Side-chain swaps in an antibody against a DUF2442 protein

The target was a DUF2442 domain-containing protein from Actinomycetes, possibly a single domain of it. Its site was a surface of strands, bordered by loops and a helix, that mixed aromatic and acidic side chains. The binder was an antibody Fv.

Target sequence: MNRRDARFTAGPYDGKFLVAEEDASGSIAALVCDGRPGALETIADFWFADLRELEIGVTEDGWNVEWLPSGSLGTPR

Starting design: VH: EVQLQESGPGLAKPSQTLSLTCSVTGSDIDYYRWNWIRKFPGNKLEYMGYILYSGRIFYNPSLKSQISITRDTSKNHYYLQLNSVTTEDTATYYCARSGNEEKHLDVWGTGTTVTVSS VL: DIVLTQSPASLPVSLGQRATISCRASKSLFFIRMDFLHWYQQKPGQPPKPLIYLASNLASGVPARFSGSGSGTDFTLNIHPVEEEDAATYYCQHSFQVLRTFGGGTKLEIK

The two are predicted to dock like this:
């Protein structure tokens, strides 16, 4: 299963984290999380048709992320 | 045509566990999001939680010590369990479907009323 | 928690007139091109029925006399012209966060 981890560096979630998981159909469950790496709690969840749509949405709304090594944030609650 | 139907005990005593079933026809619960909502006397609505198509579950934090949501994909059912109920859990309970992207509650069950009293 | 404040709590209106219901959110509900604010209608003895999703889109089967507008924190449901069958309680609801919340409801009454 493909997963992308990130930290928000701008926008309404600045300082929070993103865990984006691709399912078998290629769609993305994007979890917005609060807390610290290894102890994250999900505060919002969004859905995208694929990773490109997520990346476009983040970019178009001016939400900057710093991409992190996959799995580095642990499993959010 | 998509139809959701709740079933439950109607009556419960304080400290008991409340168990409800949502039976889904016309939609496969391996898709969409599957929600539980309740309406209190006085017409206030409370969102309780949901289970995603992937099996991932989210709960209202105020309920997380009591609530469990599960599903049986072979029966196309999903379930609500509330532990240690009180009279404040008296409500009409609804199951409802929502889409993945827009997330609005597009199909609702008919509701089942549960009264918690001594 | 995101609080949704509906006003008014009770709305008497004459047939054929315009009904305007307000919903204000304590935080912006906008994320990536969408406002995650929805409207439902509930009549006595019935489950809620979807009316408007994502602030302004009509749900399936909903007459064009219903409309939604607004963005961010301030949202409006309009009904024009009001018909007798519109007597109901109307709720706004957000799906922005894991903890979805509902507004307190607006009871529309035909004078």
């Amino acid at each position: 299963m493909n997963r992308r981890d990130a930290r928000f560096t701008a926008g309404p979630y600045d300082g929070k984290f993103l865990v984006a998981e691709e399912d078998a159909s290629g769609s993305i469950a994007a979890l917005v999380c609060d807390g610290r790496p290894g102890a994250l709690e999900t505060i919002a969840d969004f859905w995208f048709a694929d990773l490109r749509e997520l990346e476009i949405g983040v970019t178009e709304d001016g939400w900057n992320v710093e991409w992190l090594p996959s799995g580095s944030l642990g499993t959010p609650r | 045509e998509v139809q959701l139907q709740e079933s439950g005990p109607g009556l419960a005593k304080p400290s008991q566990t409340l168990s409800l079933t949502c039976s889904v026809t016309g939609s496969d619960i391996d898709y969409y999001r599957w929600n539980w909502i309740r309406k209190f006397p006085g017409n206030k609505l409370e969102y309780m939680g949901y289970i995603l198509y992937s099996g991932r579950i989210f709960y209202n934090p105020s309920l997380k010590s009591q609530i469990s949501i599960t599903r049986d994909t072979s029966k196309n059912h999903y379930y609500l369990q509330l532990n240690s109920v009180t009279t404040e859990d008296t409500a009409t309970y609804y199951c409802a479907r929502s889409g993945n992207e827009e997330k609005h509650l597009d199909v609702w069950g008919t509701g089942t009323t549960v009264t918690v009293s001594s | 928690d995101i609080v949704l404040t509906q006003s008014p709590a009770s709305l008497p209106v004459s047939l054929g007139q315009r009904a305007t219901i307000s919903c204000r959110a304590s935080k912006s509900l906008f994320f990536i091109r969408m406002d995650f604010l929805h409207w439902y209608q509930q009549k006595p003895g019935q489950p809620p029925k979807p009316l408007i999703y994502l602030a302004s889109n009509l749900a399936s089967g909903v007459p064009a006399r219903f409309s939604g507008s607004g963005s961010g924190t301030d949202f409006t449901l309009n009904i024009h012209p009001v018909e007798e069958e519109d007597a109901a309680t109307y709720y706004c609801q957000h799906s922005f966060q894991v903890l979805r919340t509902f507004g307190g409801g607006t009871k529309l009454e035909i004078k």

Every structure and every effect on binding described here came from computation, and none was measured. Numbering is sequential along each chain. H: and L: mark the antibody's heavy and light chains, and residues without a prefix are the target's.

At the start, target D45 formed salt bridges with H:R33 and L:R100 and a hydrogen bond with H:Y50. CDR-H2 and CDR-H3 met W47, while CDR-L1 lay against Y13, F46 and W63. Each step was compared with the reference, the best design up to that point.

1. L:F31Y in CDR-L1 and L:F96I in CDR-L3 together ranked worse. The tyrosine kept the phenylalanine's contacts with Y13, F46 and W63 and added P12, but the isoleucine only grazed Y13, where a ring had rested. Nearby, L:I32 lost its backbone hydrogen bond to D61. Neither swap could be blamed separately.

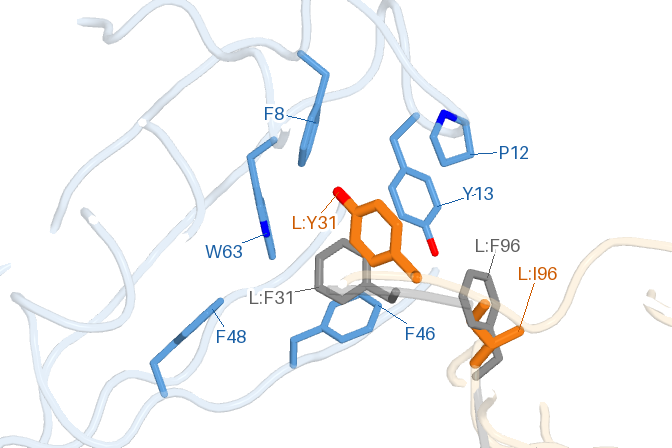
L:F31Y and L:F96I near P12, Y13, F46 and W63, with old side chains gray, new ones orange and target residues blue. Here and below, any dashes link polar atoms that lie close in one sampled model; the discussion ignores those that don't recur across predictions.

2. L:I32L with L:R33G, both in CDR-L1, came out behind in the prediction. The isoleucine had touched F48, G57, V58 and D61, whereas leucine lay against F46, F48 and W63. Glycine gave up the arginine's salt bridges to E53 and E60, and both backbone hydrogen bonds to D61 disappeared. The loop may have lost its hold on this acidic edge.

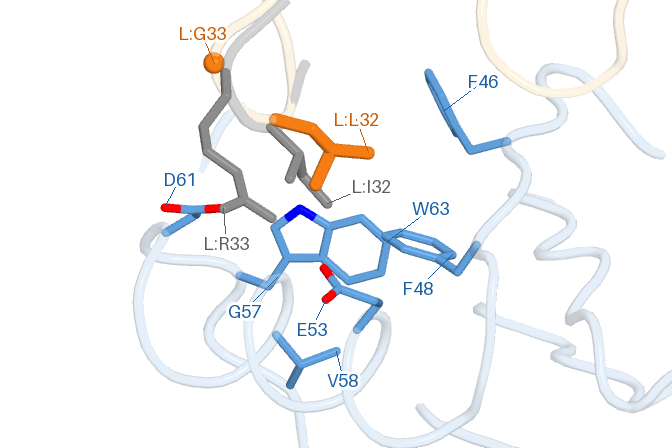
L:I32L and L:R33G near F46, F48, E53, D61 and W63.

3. H:N100D in CDR-H3 was computed to be unfavorable. Asparagine had rested against W47, but the aspartate variant could not be placed reliably. Since the two side chains are similar in shape, the likely problem was a negative charge beside an indole on an already acidic surface.

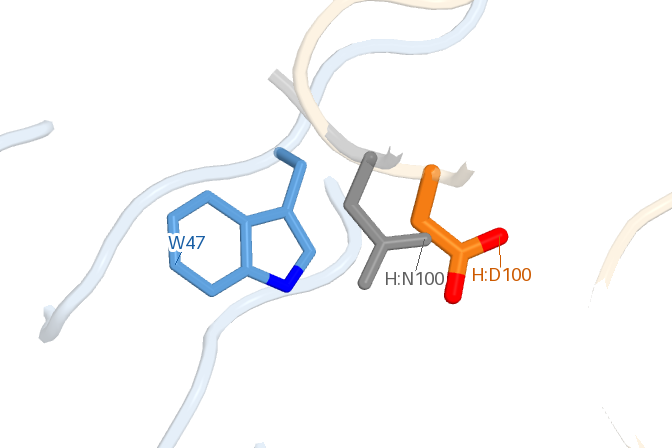
H:N100D beside W47.

4. H:F58K in CDR-H2 ranked far worse. The phenylalanine had leaned on T42, and with lysine the binding geometry became uncertain. A flexible, charged chain may have been a poor substitute for a flat ring, although the old contact alone hardly explained so large a drop.

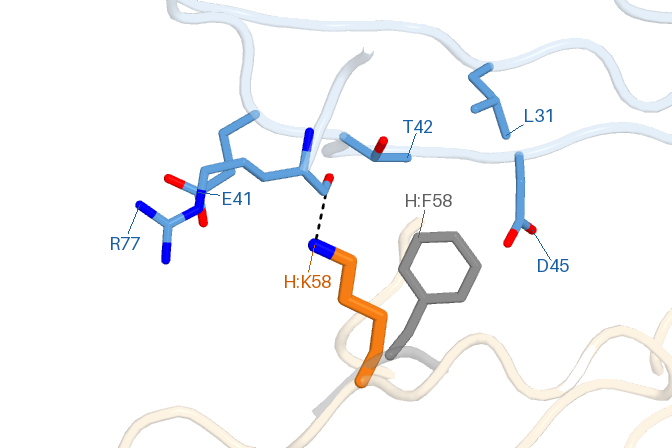
H:F58K near L31, E41, T42, D45 and R77.

5. H:L52W in CDR-H2 was predicted to boost binding greatly. Leucine had only brushed D45, while the larger indole reached A29, D45 and W47, probably filling space left empty before. H:K103 also gained a salt bridge to D45 and H:R56 one to E21, although H:F58 left T42. This design became the reference.

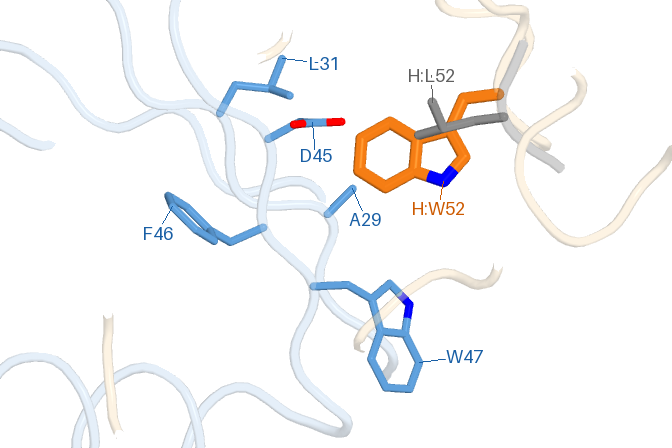
H:L52W near A29, D45 and W47.

6. L:V98L in CDR-L3 ranked worse. Like valine, leucine lay along the strand from T42 to D45 and made a backbone-to-backbone hydrogen bond with I43. Elsewhere H:R56 traded its E21 salt bridge for hydrogen bonds to T42 and R77. The contacts gave no clear cause, but compact, beta-branched valine may have suited this strand pairing better.

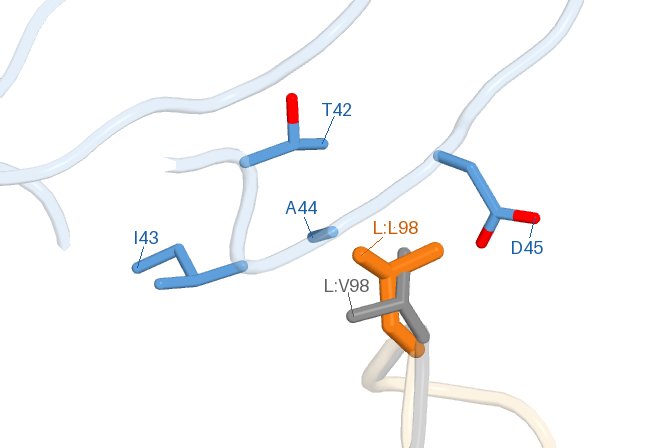
L:V98L along T42, I43, A44 and D45.

7. The CDR-H2 pair H:Y50W and H:R56E was predicted to diminish binding. Tryptophan still touched D45 but lacked the tyrosine's hydrogen bond to it. Glutamate lost the arginine's salt bridge to E21 and most of its contact with L31. Either the missing hydroxyl or the reversed charge could have been responsible.

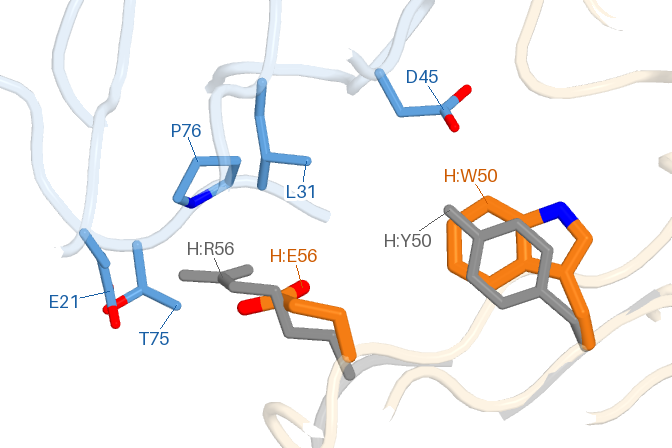
H:Y50W and H:R56E near E21, L31 and D45.

8. L:R33G alone left the ranking about the same. The arginine's salt bridge to E60 vanished, and glycine made no lasting contact, so that ion pair apparently contributed little. This cast suspicion on L:I32L in step 2, though the reference had changed since then. The arginine was retained.

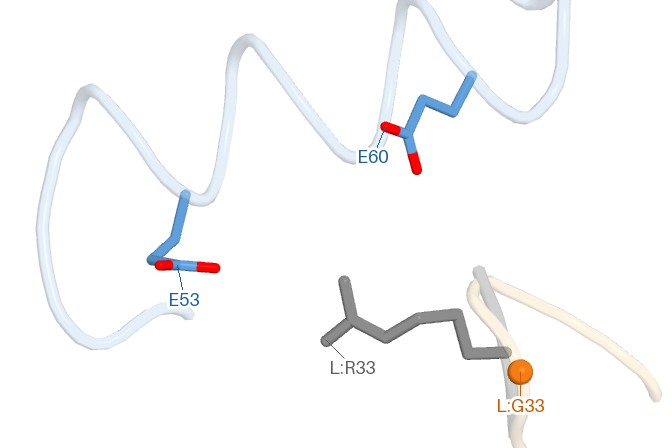
L:R33G near E53 and E60.

9. L:R100S in CDR-L3 was computed to be roughly neutral. Serine could not replace the arginine's salt bridge to D45, and H:R56 also lost its bridge to E21. With H:R33 and H:K103 still available to D45, another positive partner may have been redundant. The reference was unchanged.

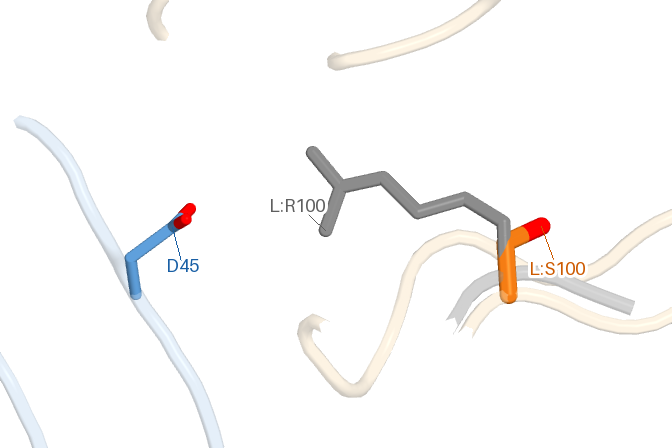
L:R100S beside D45.

10. L:V98R came out far behind in the prediction. Arginine kept the backbone pairing with I43 and added both a hydrogen bond to the T42 backbone and a salt bridge to D45. However, H:Y50 stopped pressing against D45, and H:R56 against L31. As with leucine, a longer side chain fared worse than valine, which suggested limited room here despite the new polar bonds.

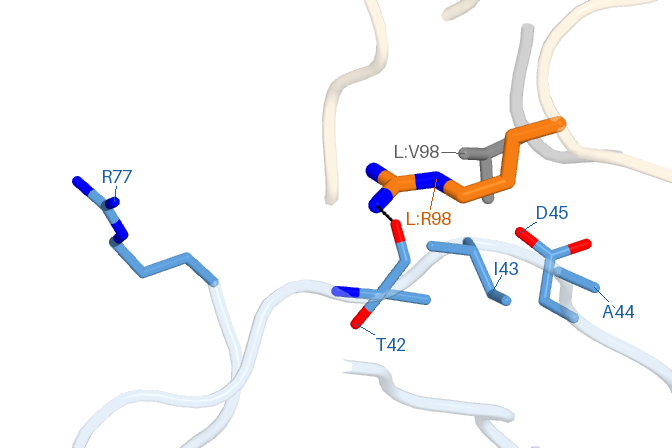
L:V98R near T42, I43, A44 and D45.

11. H:Y53W in CDR-H2 was computed to be strongly unfavorable. Tyrosine had lain against W47, whereas tryptophan settled against D23, and neighboring H:W52 lost its own contact with W47. The bulkier ring seemed to disrupt how the loop covered this target tryptophan.

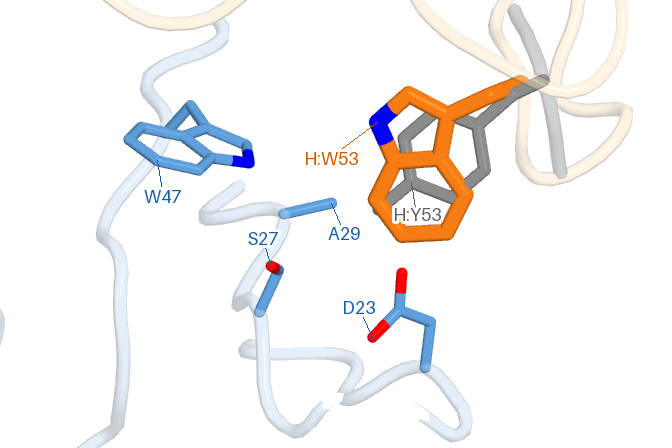
H:Y53W near D23, S27, A29 and W47.

12. L:F31Y combined with L:I32K ranked about level with the reference. Tyrosine remained against F46 and W63, exchanging F48 for D61. Lysine still touched F48 and D61 and formed a salt bridge with E53, but lost the isoleucine's G57 contact and backbone hydrogen bond to D61. Gains and losses may have canceled, and neither swap was kept.

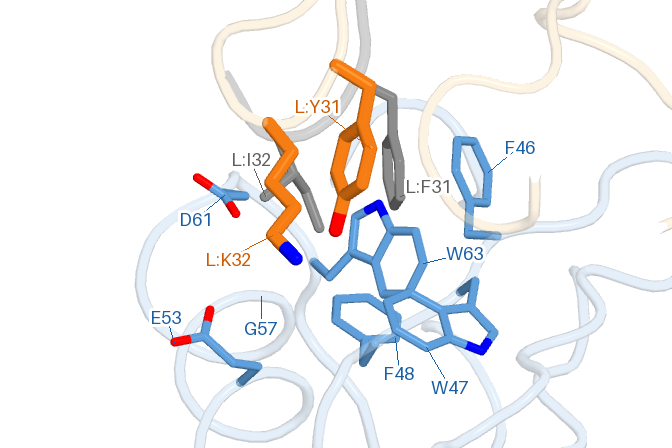
L:F31Y and L:I32K near F46, F48, E53, D61 and W63.

13. L:F96Y made little difference to predicted binding. In this reference the phenylalanine only skimmed Y13, A44 and F46. Tyrosine sat more closely against Y13 and F46 and hydrogen-bonded to Y13. The cost of stripping water from the hydroxyl may have offset the new bond, and phenylalanine stayed.

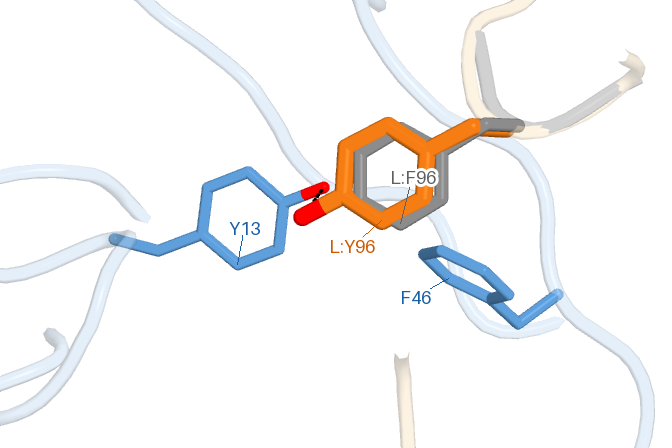
L:F96Y beside Y13 and F46.

14. L:F31R was predicted to diminish binding sharply. Phenylalanine had nestled among F46, F48 and W63, and the arginine variant yielded no trustworthy model of the complex. Given that tyrosine had preserved contact with F46 and W63, this hydrophobic patch probably favored a neutral ring over a charge.

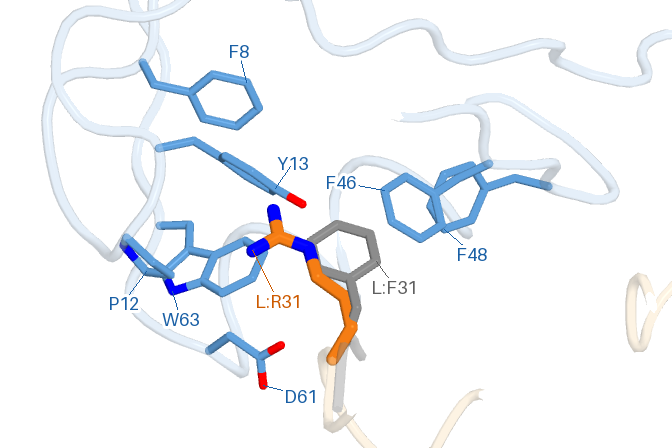
L:F31R, with the variant laid onto the earlier design's pose, near Y13, F46, F48 and W63.

15. H:S54L in CDR-H2 together with L:I32T in CDR-L1 came out ahead in the prediction. Serine had made no consistent contact, while leucine reached D23 and A29. Threonine touched D61 and W63, giving up the isoleucine's contacts with F48 and G57 and its backbone hydrogen bond. H:Y53 gained hydrogen bonds to S27 and W47, and H:R56 traded E21 for T42. Wider coverage by CDR-H2 was a plausible cause, but neither swap was tested alone. Both passed into the new reference.

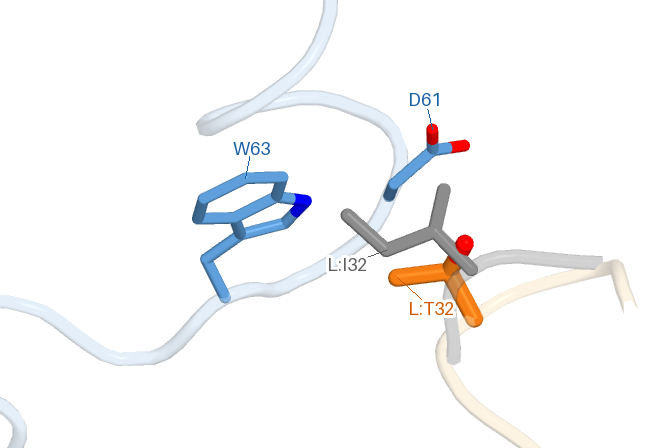
L:I32T near D61 and W63, with the old binder laid onto the new pose.

16. L:F31D ranked far worse. Phenylalanine had contacted P12, Y13, F46 and W63, but the short aspartate scarcely reached F46. Across the interface, H:R33 lost its hydrogen bond to the D45 backbone and H:L54 left A29. Both charges had now fared badly at this position, supporting the inference that it needed an uncharged ring.

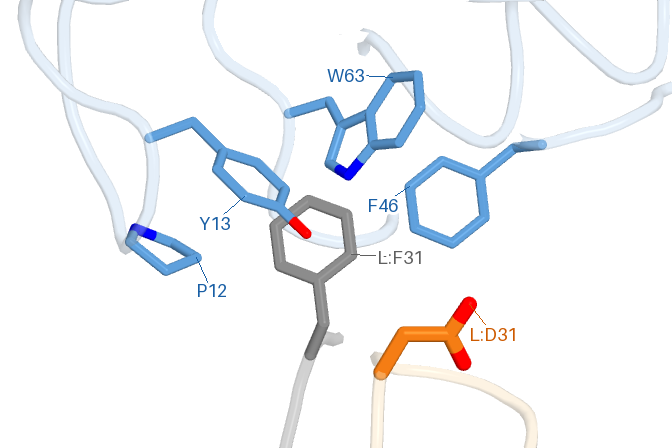
L:F31D near P12, Y13, F46 and W63.

The best design was the one from step 15, carrying H:L52W, H:S54L and L:I32T. It ranked far better than the start, and its interface was predicted with confidence.

Final design: VH: EVQLQESGPGLAKPSQTLSLTCSVTGSDIDYYRWNWIRKFPGNKLEYMGYIWYLGRIFYNPSLKSQISITRDTSKNHYYLQLNSVTTEDTATYYCARSGNEEKHLDVWGTGTTVTVSS VL: DIVLTQSPASLPVSLGQRATISCRASKSLFFTRMDFLHWYQQKPGQPPKPLIYLASNLASGVPARFSGSGSGTDFTLNIHPVEEEDAATYYCQHSFQVLRTFGGGTKLEIK

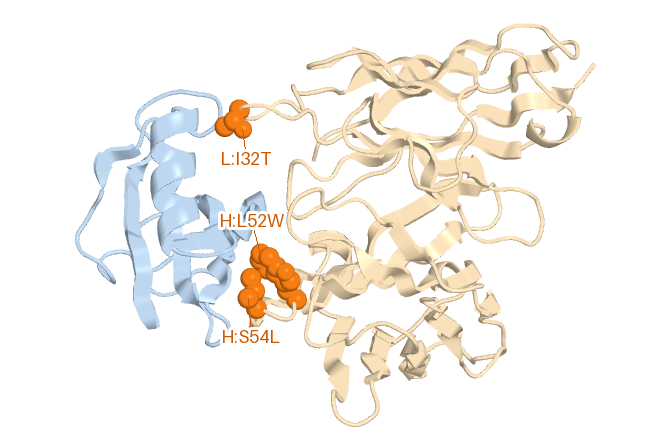
The whole final complex, with the target pale blue, the binder pale orange and side chains that differ from the start as orange spheres.

The predictions favored an aromatic ring at L:31 against Y13, F46 and W63, and a compact valine at L:98 along the strand around I43. Near A29 and W47 they favored tryptophan at H:52, tyrosine at H:53 and neutral asparagine at H:100, with phenylalanine preferred to lysine at H:58. Leucine at H:54 and threonine at L:32 were supported only as a pair. D45 remained the polar center of the model, held by H:R33, H:Y50 and H:K103, whereas the arginines at L:33 and L:100 each appeared dispensable.

The swaps to avoid, by these predictions, were a charge at L:31, an acid at H:100, extra bulk at L:98 or H:53, and the combination of H:Y50W with H:R56E. Overall, covering open surface around A29 and W47 was favored over adding salt bridges to this acidic target.